The target is a co-chaperone DjlA N-terminal domain-containing protein from Gammaproteobacteria.

Target sequence: MLQSINSFFKKHLNPTEEGDSDENAVDKIHLACAALMIELCKADQSIDEIELRKMSSILQNQFELPEDTLQELFDLAQQEADEATSVYQFTSLINDSYDQAAKIVLIKNMWEVAFADGNLDRYEDHLIRKVAELLYISHSDFIKTKLAVKNTQLFT

Starting nanobody, numbered sequentially: QVQLQESGGGLVQAGGSLRLSCAASGSISKFALLGWYRQAPGKQRELVAVIIDKDIFYADSVKGRFTISRDNAKNTVYLQMDSLRPEDTAVYYCNAYKNYGGSGGYWGQGTQVTVSS

This is the structural model for those sequences.
């Protein structure tokens, strides 16, 4: 399970497999962000179609991940049994490369997925809070991101 | 690709004001992040202010003294710096991200701000 996700990162971060791209560091961070968002969607016992559509839109448009890469990552994440180990690994990768502003945007996007159906699950709230803590986002900035997204969803 | 050019830096006495401008070569309306960083000699670059969508975040050291704003029609981001202190002396960099590519963001060349006592 965990070895499969590590193999997935190695495969998609290796430029020689396709031979086309030099975006290795960016792809690794984007894949880590995608994996965190998939963990958020797994938190529900059943994945809401509205949340899935919002997550897919963010991952394809803002992280520029191909559909086949997203499907493979989603399948691997569904096999992952240890959420705590996965969250630590992904946040560690993000801390190595993202600055504070980029981490704030990631948290805002996690809220966008969590609020996509108009309801916030207590488990989703807990997971986003755990991720923000591991990324060293201050409590005040964490609350501000939550309110910013909640208010935007109410007025769209 | 978008190019960023800072201007408005200079020498100012403590308590004074400066307004920095960051002109973009293209539209900034679709950028997820627009911000200002600074780097003093021998220190790491630090966030000063950032606009994320409609929300603004400031470093604690500049809250109440600095104001970030944007003018989408002019493709320009501003940093109004009031009540300047000698510790605000740094090279100020404009920064923009279109997507979640933190390592792929656009940076200006920087403008020097020097605050004398």
């Amino acid at each position: 399970m965990l070895q499969s996700i590590n193999s997935f990162f190695k495969k998609h971060l290796n430029p020689t497999e396709e031979g086309d791209s030099d975006e290795n560091a960016v792809d690794k961070i984007h894949l880590a962000c995608a994996a965190l968002m998939i963990e958020l969607c797994k938190a529900d016992q059943s994945i809401d179609e509205i949340e899935l559509r919002k997550m897919s839109s963010i991952l394809q448009n803002q992280f520029e991940l191909p559909e086949d890469t997203l499907q493979e990552l989603f399948d691997l994440a569904q096999q992952e049994a240890d959420e705590a180990t996965s969250v630590y690994q992904f946040t560690s990768l993000i801390n190595d490369s993202y600055d504070q502003a980029a981490k704030i945007v990631l948290i805002k996007n996690m809220w966008e997925v969590a609020f996509a159906d108009g309801n916030l699950d207590r488990y989703e709230d807990h997971l986003i809070r755990k991720v923000a803590e591991l990324l060293y986002i201050s409590h005040s900035d964490f609350i501000k991101t939550k309110l910013a997204v909640k208010n935007t969803q109410l007025f769209t | 690709q978008v190019q960023l050019q800072e201007s408005g830096g200079g020498l100012v006495q403590a308590g004074g004001s400066l307004r920095l401008s960051c002109a973009a070569s293209g539209s900034i309306s679709k950028f997820a992040l627009l911000g200002w960083y600074r780097q003093a000699p021998g220190k790491q670059r630090e966030l000063v202010a950032v606009i994320i969508d409609k929300d603004i975040f400031y470093a604690d050291s500049v809250k109440g003294r600095f104001t970030i704003s944007r003018d989408n029609a002019k493709n320009t981001v501003y940093l109004q710096m009031d009540s300047l202190r000698p510790e605000d002396t740094a090279v100020y960099y404009c920064n923009a991200y279109k997507n979640y590519g933190g390592s792929g963001g656009y940076w200006g060349q920087g403008t020097q701000v020097t605050v004398s006592s």

All structures and effects of sequence changes described here are computed predictions, not measurements.

## Mutant 1: Y100L/S103G

In the binder's CDR3, Y100 rests against target Q62 and V105, while S103 has no lasting contact. Y100L/S103G seems to enhance predicted affinity and becomes the working design. L100 keeps both partners, adds target F63 and A102, and makes a backbone hydrogen bond to Q62. Binder N99 and G101 also gain bonds to the target backbone. Leucine may fit this hydrophobic patch better, though S103G could contribute.

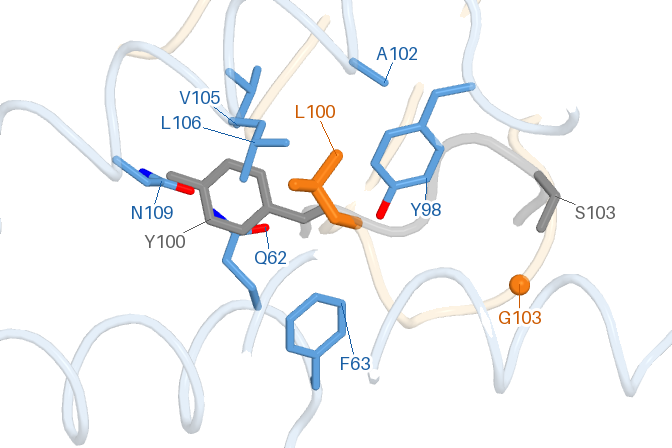
Y100L/S103G near target Q62, F63, A102 and V105, with old side chains gray, new ones orange and target residues blue. These views use one predicted model apiece and draw its polar contacts as dashes; some don't hold up in repeat predictions, and the text doesn't count them.

## Mutant 2: K54Y/G104R

K54 in CDR2 grazes target T152, and G104 in CDR3 has no regular partner. Following K54Y/G104R, predicted binding is reduced. No reliable pose emerges, and the sparse original contacts don't explain why.

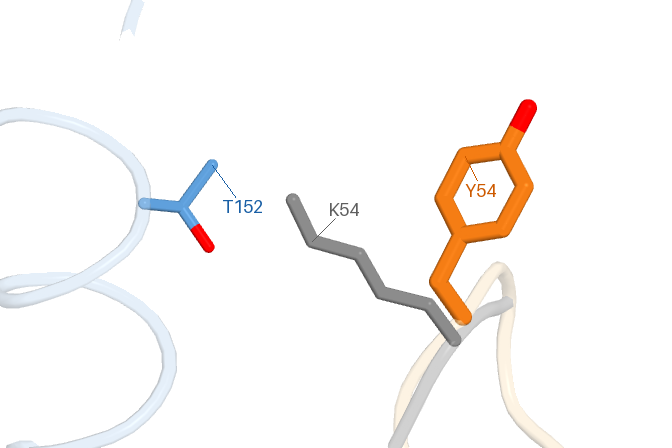
K54Y beside target T152.

## Mutant 3: F57N/L100T

F57 in CDR2 lies against target I104, D141, K144 and T145, while L100 covers the patch around target F63. This mutant should bind far less tightly than the working design. Its placement is uncertain, but two smaller, polar side chains probably sacrifice too much hydrophobic packing.

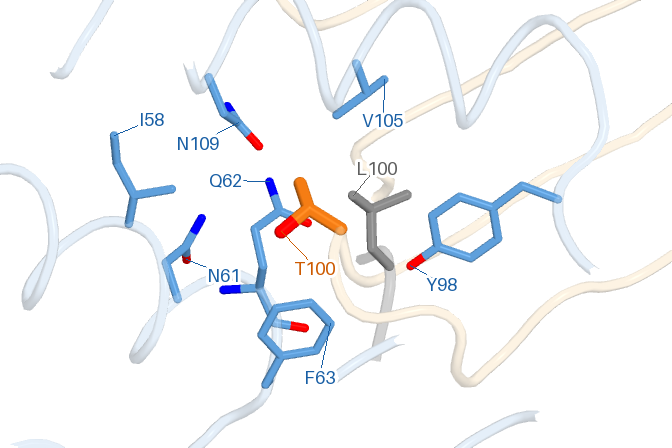
L100T overlaid on the earlier pose, near target Q62, F63 and V105.

## Mutant 4: F57A/L100Y/G101I

These swaps alter the same two packing residues plus G101, whose backbone bonds to that of target Q62. Together they seem to diminish predicted affinity sharply. With no dependable pose, I can only suspect the loss of the F57 ring and crowding in CDR3.

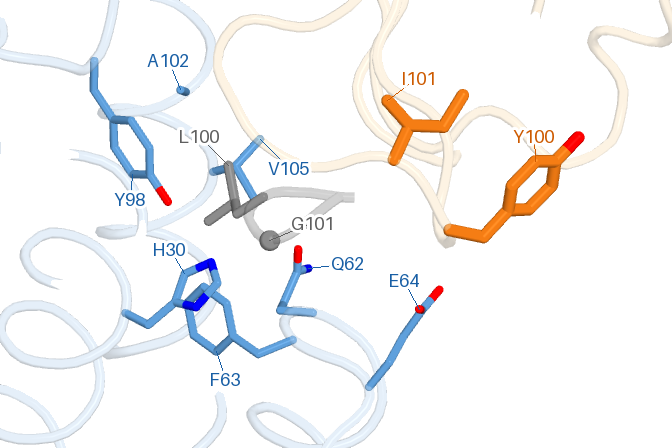
L100Y/G101I overlaid on the earlier pose, near target H30, Q62 and F63.

## Mutant 5: I52M/G101K

I52 in CDR2 touches target I104 and V105, and G101 holds the bond to target Q62. After I52M/G101K, modelled binding is greatly reduced. The complex cannot be placed confidently. Methionine may fit the helix poorly, or lysine may disturb CDR3.

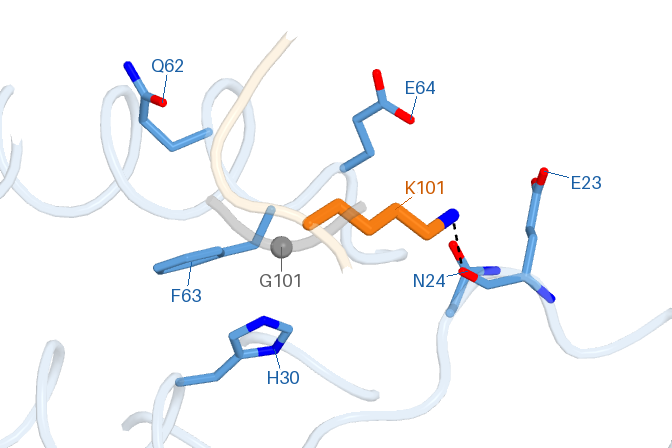
G101K near target H30, Q62 and E64.

## Mutant 6: D55N/G102Q

D55 in CDR2 forms a salt bridge with target K108, while G102 in CDR3 has no stable contact. The mutant is expected to bind less tightly than the working design. N55 only brushes target K108 and A148, and Q102 finds no partner. Losing the charge pair may contribute, even as binder L100 gains target L106.

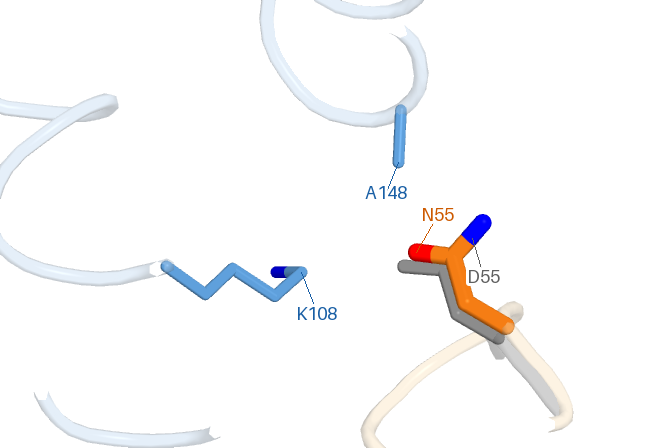
D55N with target K108 and A148.

## Mutant 7: A32L/G102P/G104S

Neither A32 in CDR1 nor these CDR3 glycines touch the target consistently. A32L/G102P/G104S appears to raise predicted affinity and is carried forward. L32 reaches target Q62 and V105, P102 meets target H30, and S104 stays free. The added nonpolar packing plausibly outweighs several lost polar contacts, including binder D53's salt bridge to target K108, but no swap is isolated.

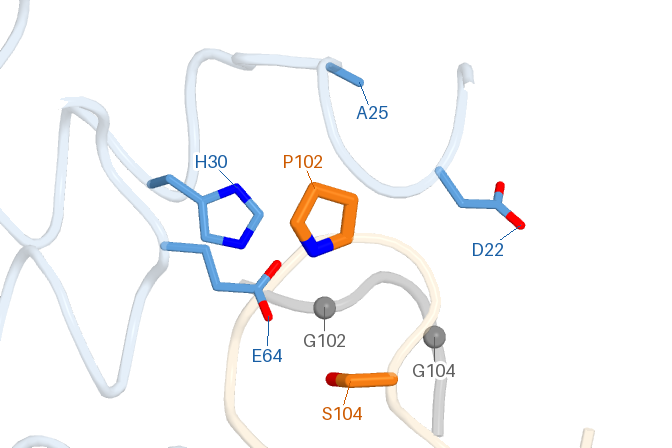
G102P/G104S near target D22, A25, H30 and E64.

## Mutant 8: L33H/F57Y

L33 in CDR1 contacts target A101, and F57 sits among target I104, D141, K144 and T145. Following L33H/F57Y, computed binding falls steeply, leaving no trustworthy pose. Both swaps put polar groups into packed positions, where burial could be costly.

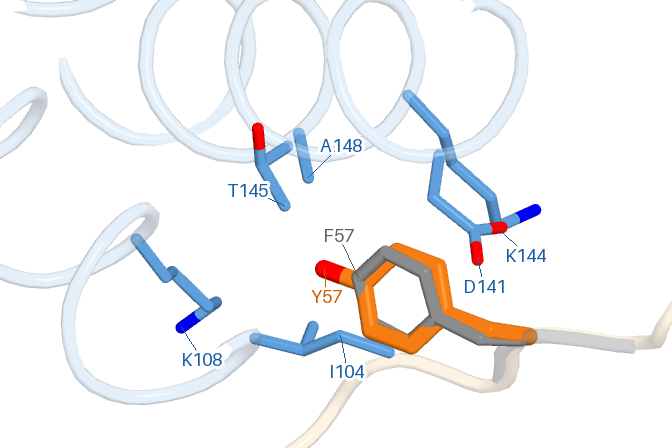
F57Y overlaid on the earlier pose, among target I104, D141, K144 and T145.

## Mutant 9: D55E/Y97M/G101V

D55 pairs with target K108, Y97 in CDR3 hydrogen-bonds to target D99, and G101 bonds to target Q62. This mutant should bind about as well as the working design, which is retained. All three interactions go, but E55 touches target A148, V101 touches target E64, and framework Y37 bonds to D99. These gains may offset the losses.

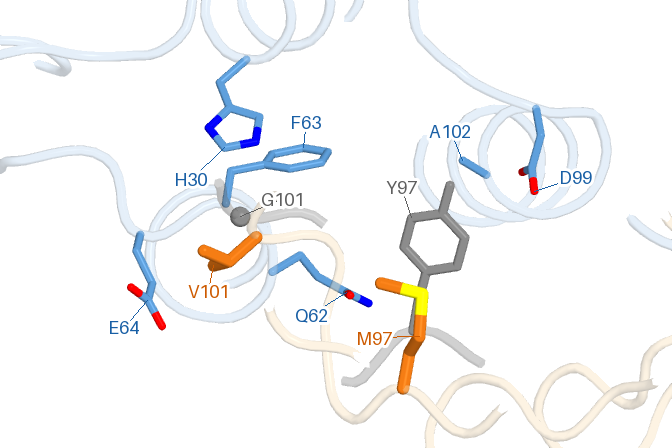
Y97M/G101V with target Q62, E64 and D99.

## Mutant 10: I56P/Y97A

I56 in CDR2 bonds through its backbone to target K144, and Y97 bonds to target D99. I56P/Y97A seems to enhance predicted affinity and joins the working design. P56 keeps the backbone bond, while A97 makes no lasting contact. Binder Y37 takes up target D99, and binder D53 regains target K108, albeit near the like-charged E112. Proline may stiffen CDR2, or alanine may give Y37 room.

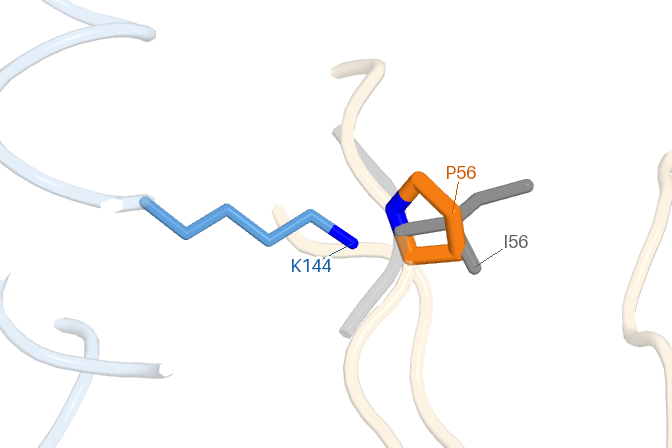
I56P beside target K144.

## Mutant 11: G101L/G103S

G101 pairs with the backbone of target Q62, and G103 has no consistent partner. With G101L/G103S, predicted binding is reduced. L101 touches target H30, Q62, F63 and E64 but loses the backbone bond, while S103 remains free. Binder L32 and N99 also lose packing, suggesting that the loop accommodates leucine at its neighbours' expense.

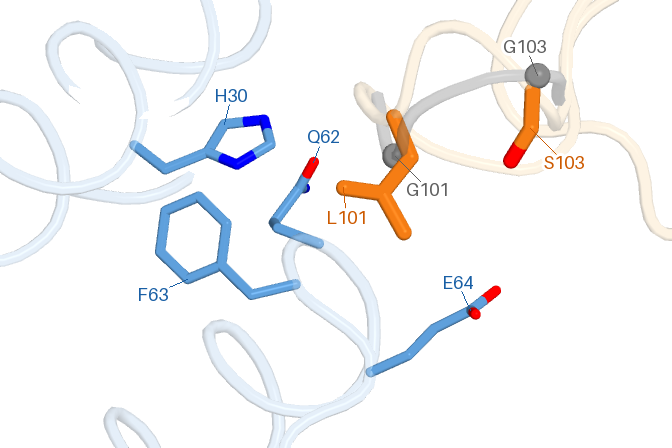
G101L/G103S near target H30, Q62, F63 and E64.

## Mutant 12: K30S/K98R/G101L

Binder K30 in CDR1 and K98 in CDR3 lack steady contacts, whereas G101 bonds to target Q62. This mutant should bind much less tightly than the working design. L101 trades that bond for contact with target E64, and binder N99 loses its bond to target N61. The lysine swaps could act indirectly, through loop shape.

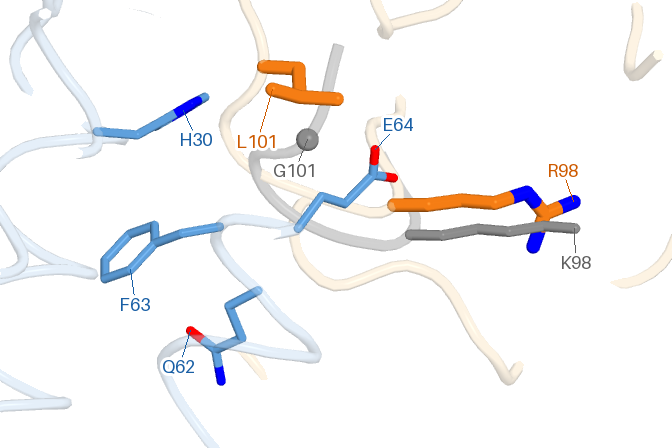
K98R/G101L near target Q62, F63 and E64.

## Mutant 13: K30S/K54G/G101L

Here the unengaged K30 changes along with K54, which skims target T152, and G101, the partner of target Q62. The combination appears to diminish predicted affinity greatly. S30 and G54 make no stable contacts, and L101 meets target F63 and E64 while binder N99 loses its hold on E64. Leucine may be displacing a useful polar interaction.

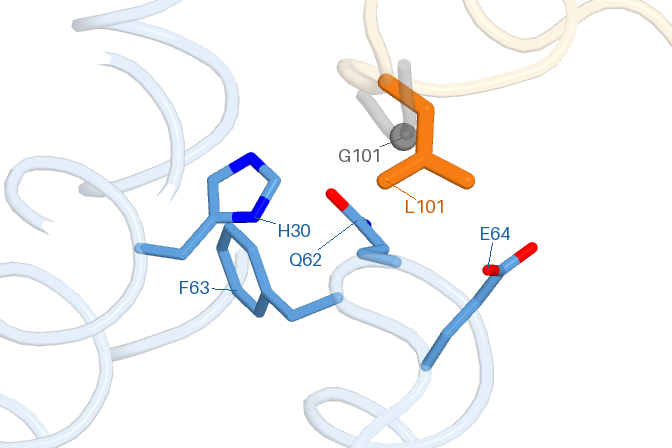
G101L beside target H30, Q62, F63 and E64.

## Mutant 14: K54G/G101L

This pair again alters the residues touching target T152 and Q62, but keeps binder K30. Following K54G/G101L, modelled binding is reduced. G54 is free, L101 touches target V26 and E64, and bonds to the backbones of target N61 and Q62 disappear. The drop is smaller than with K30S included, so K30 may matter in a way the contacts don't explain.

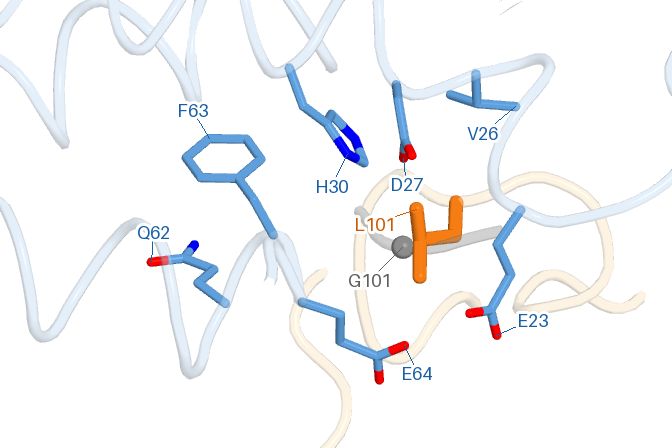
G101L with target V26, H30, Q62 and E64.

## Mutant 15: K54Y/D55F/N99S

K54 grazes target T152, and D55 now only brushes target K108 and A148. N99 in CDR3 bonds to target N61 and E64 and leans on Q62. The mutant is expected to bind less tightly than the working design. Y54 is unengaged, F55 meets A148, and S99 keeps Q62 and the E64 bond but loses N61. Binder G101's backbone bond also goes, so serine may support the loop less well.

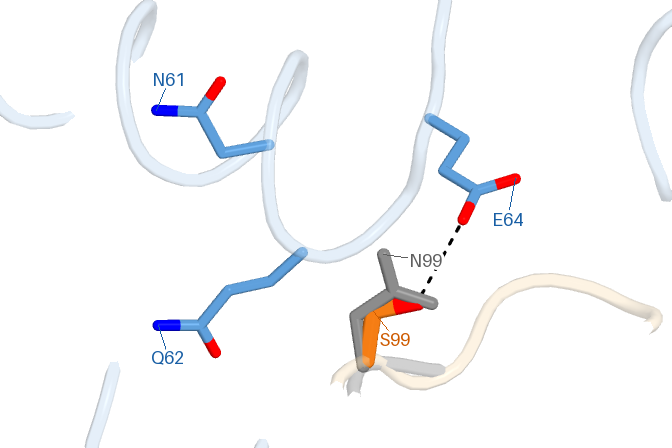
N99S with target N61, Q62 and E64.

## Mutant 16: K98R/G101L

K98 has no regular target partner, and G101 holds the backbone of target Q62. K98R/G101L seems to diminish predicted affinity severely, and no reliable pose results. Both mutants containing this pair fare very poorly, hinting that arginine compounds a cost of leucine.

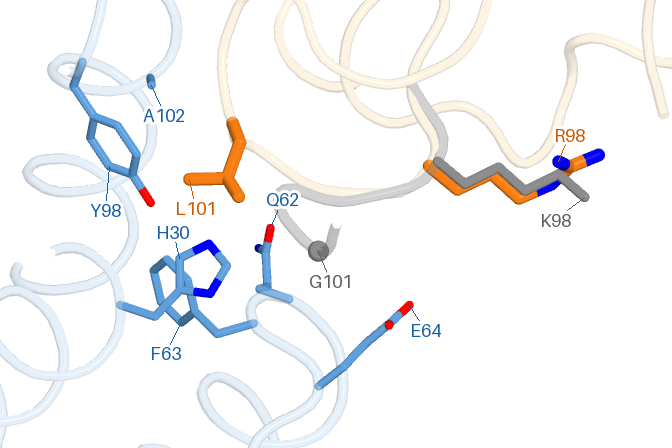
K98R/G101L overlaid on the earlier pose, near target H30, Q62 and E64.

## What the predictions favor

The best design is mutant 10, carrying A32L/I56P/Y97A/Y100L/G102P/S103G/G104S. It is predicted to bind far better than the start, with moderate confidence in its interface.

Final sequence: QVQLQESGGGLVQAGGSLRLSCAASGSISKFLLLGWYRQAPGKQRELVAVIIDKDPFYADSVKGRFTISRDNAKNTVYLQMDSLRPEDTAVYYCNAAKNLGPGSGYWGQGTQVTVSS

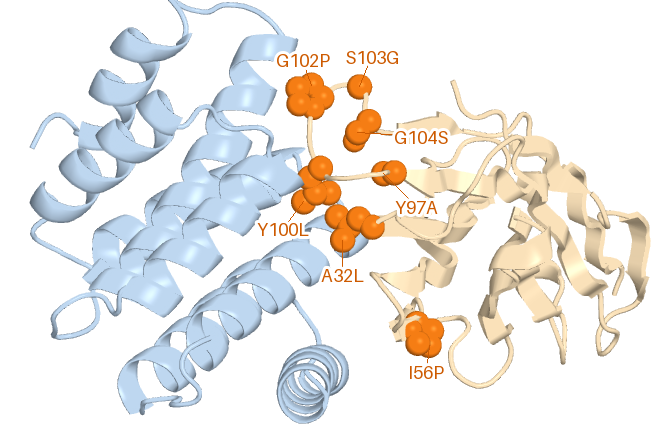
The final complex, with the target pale blue, the binder pale orange and side chains that differ from the start as orange spheres.

The predictions favor hydrophobic cover for the target helix bearing A101, A102, I104 and V105. The binder supplies it with leucines at 32, 33, 47 and 100, together with V50, I52 and the ring of F57, which also reaches target K144 and T145. Polar contacts surround this core: binder Y37 with target D99, binder D53 with target K108, and framework K63 with target S140 and D141. In CDR3, asparagine at 99 and glycine at 101 suit hydrogen bonding along target N61 to E64. Prolines at binder 56 and 102 accompany gains, though neither is tested alone.

The predictions argue against smaller or more polar replacements for binder F57, threonine at 100, and leucine at 101, especially alongside K98R or K30S. Valine at 101 is tolerated in one combination, but extra side-chain contact there never comes with better predicted binding.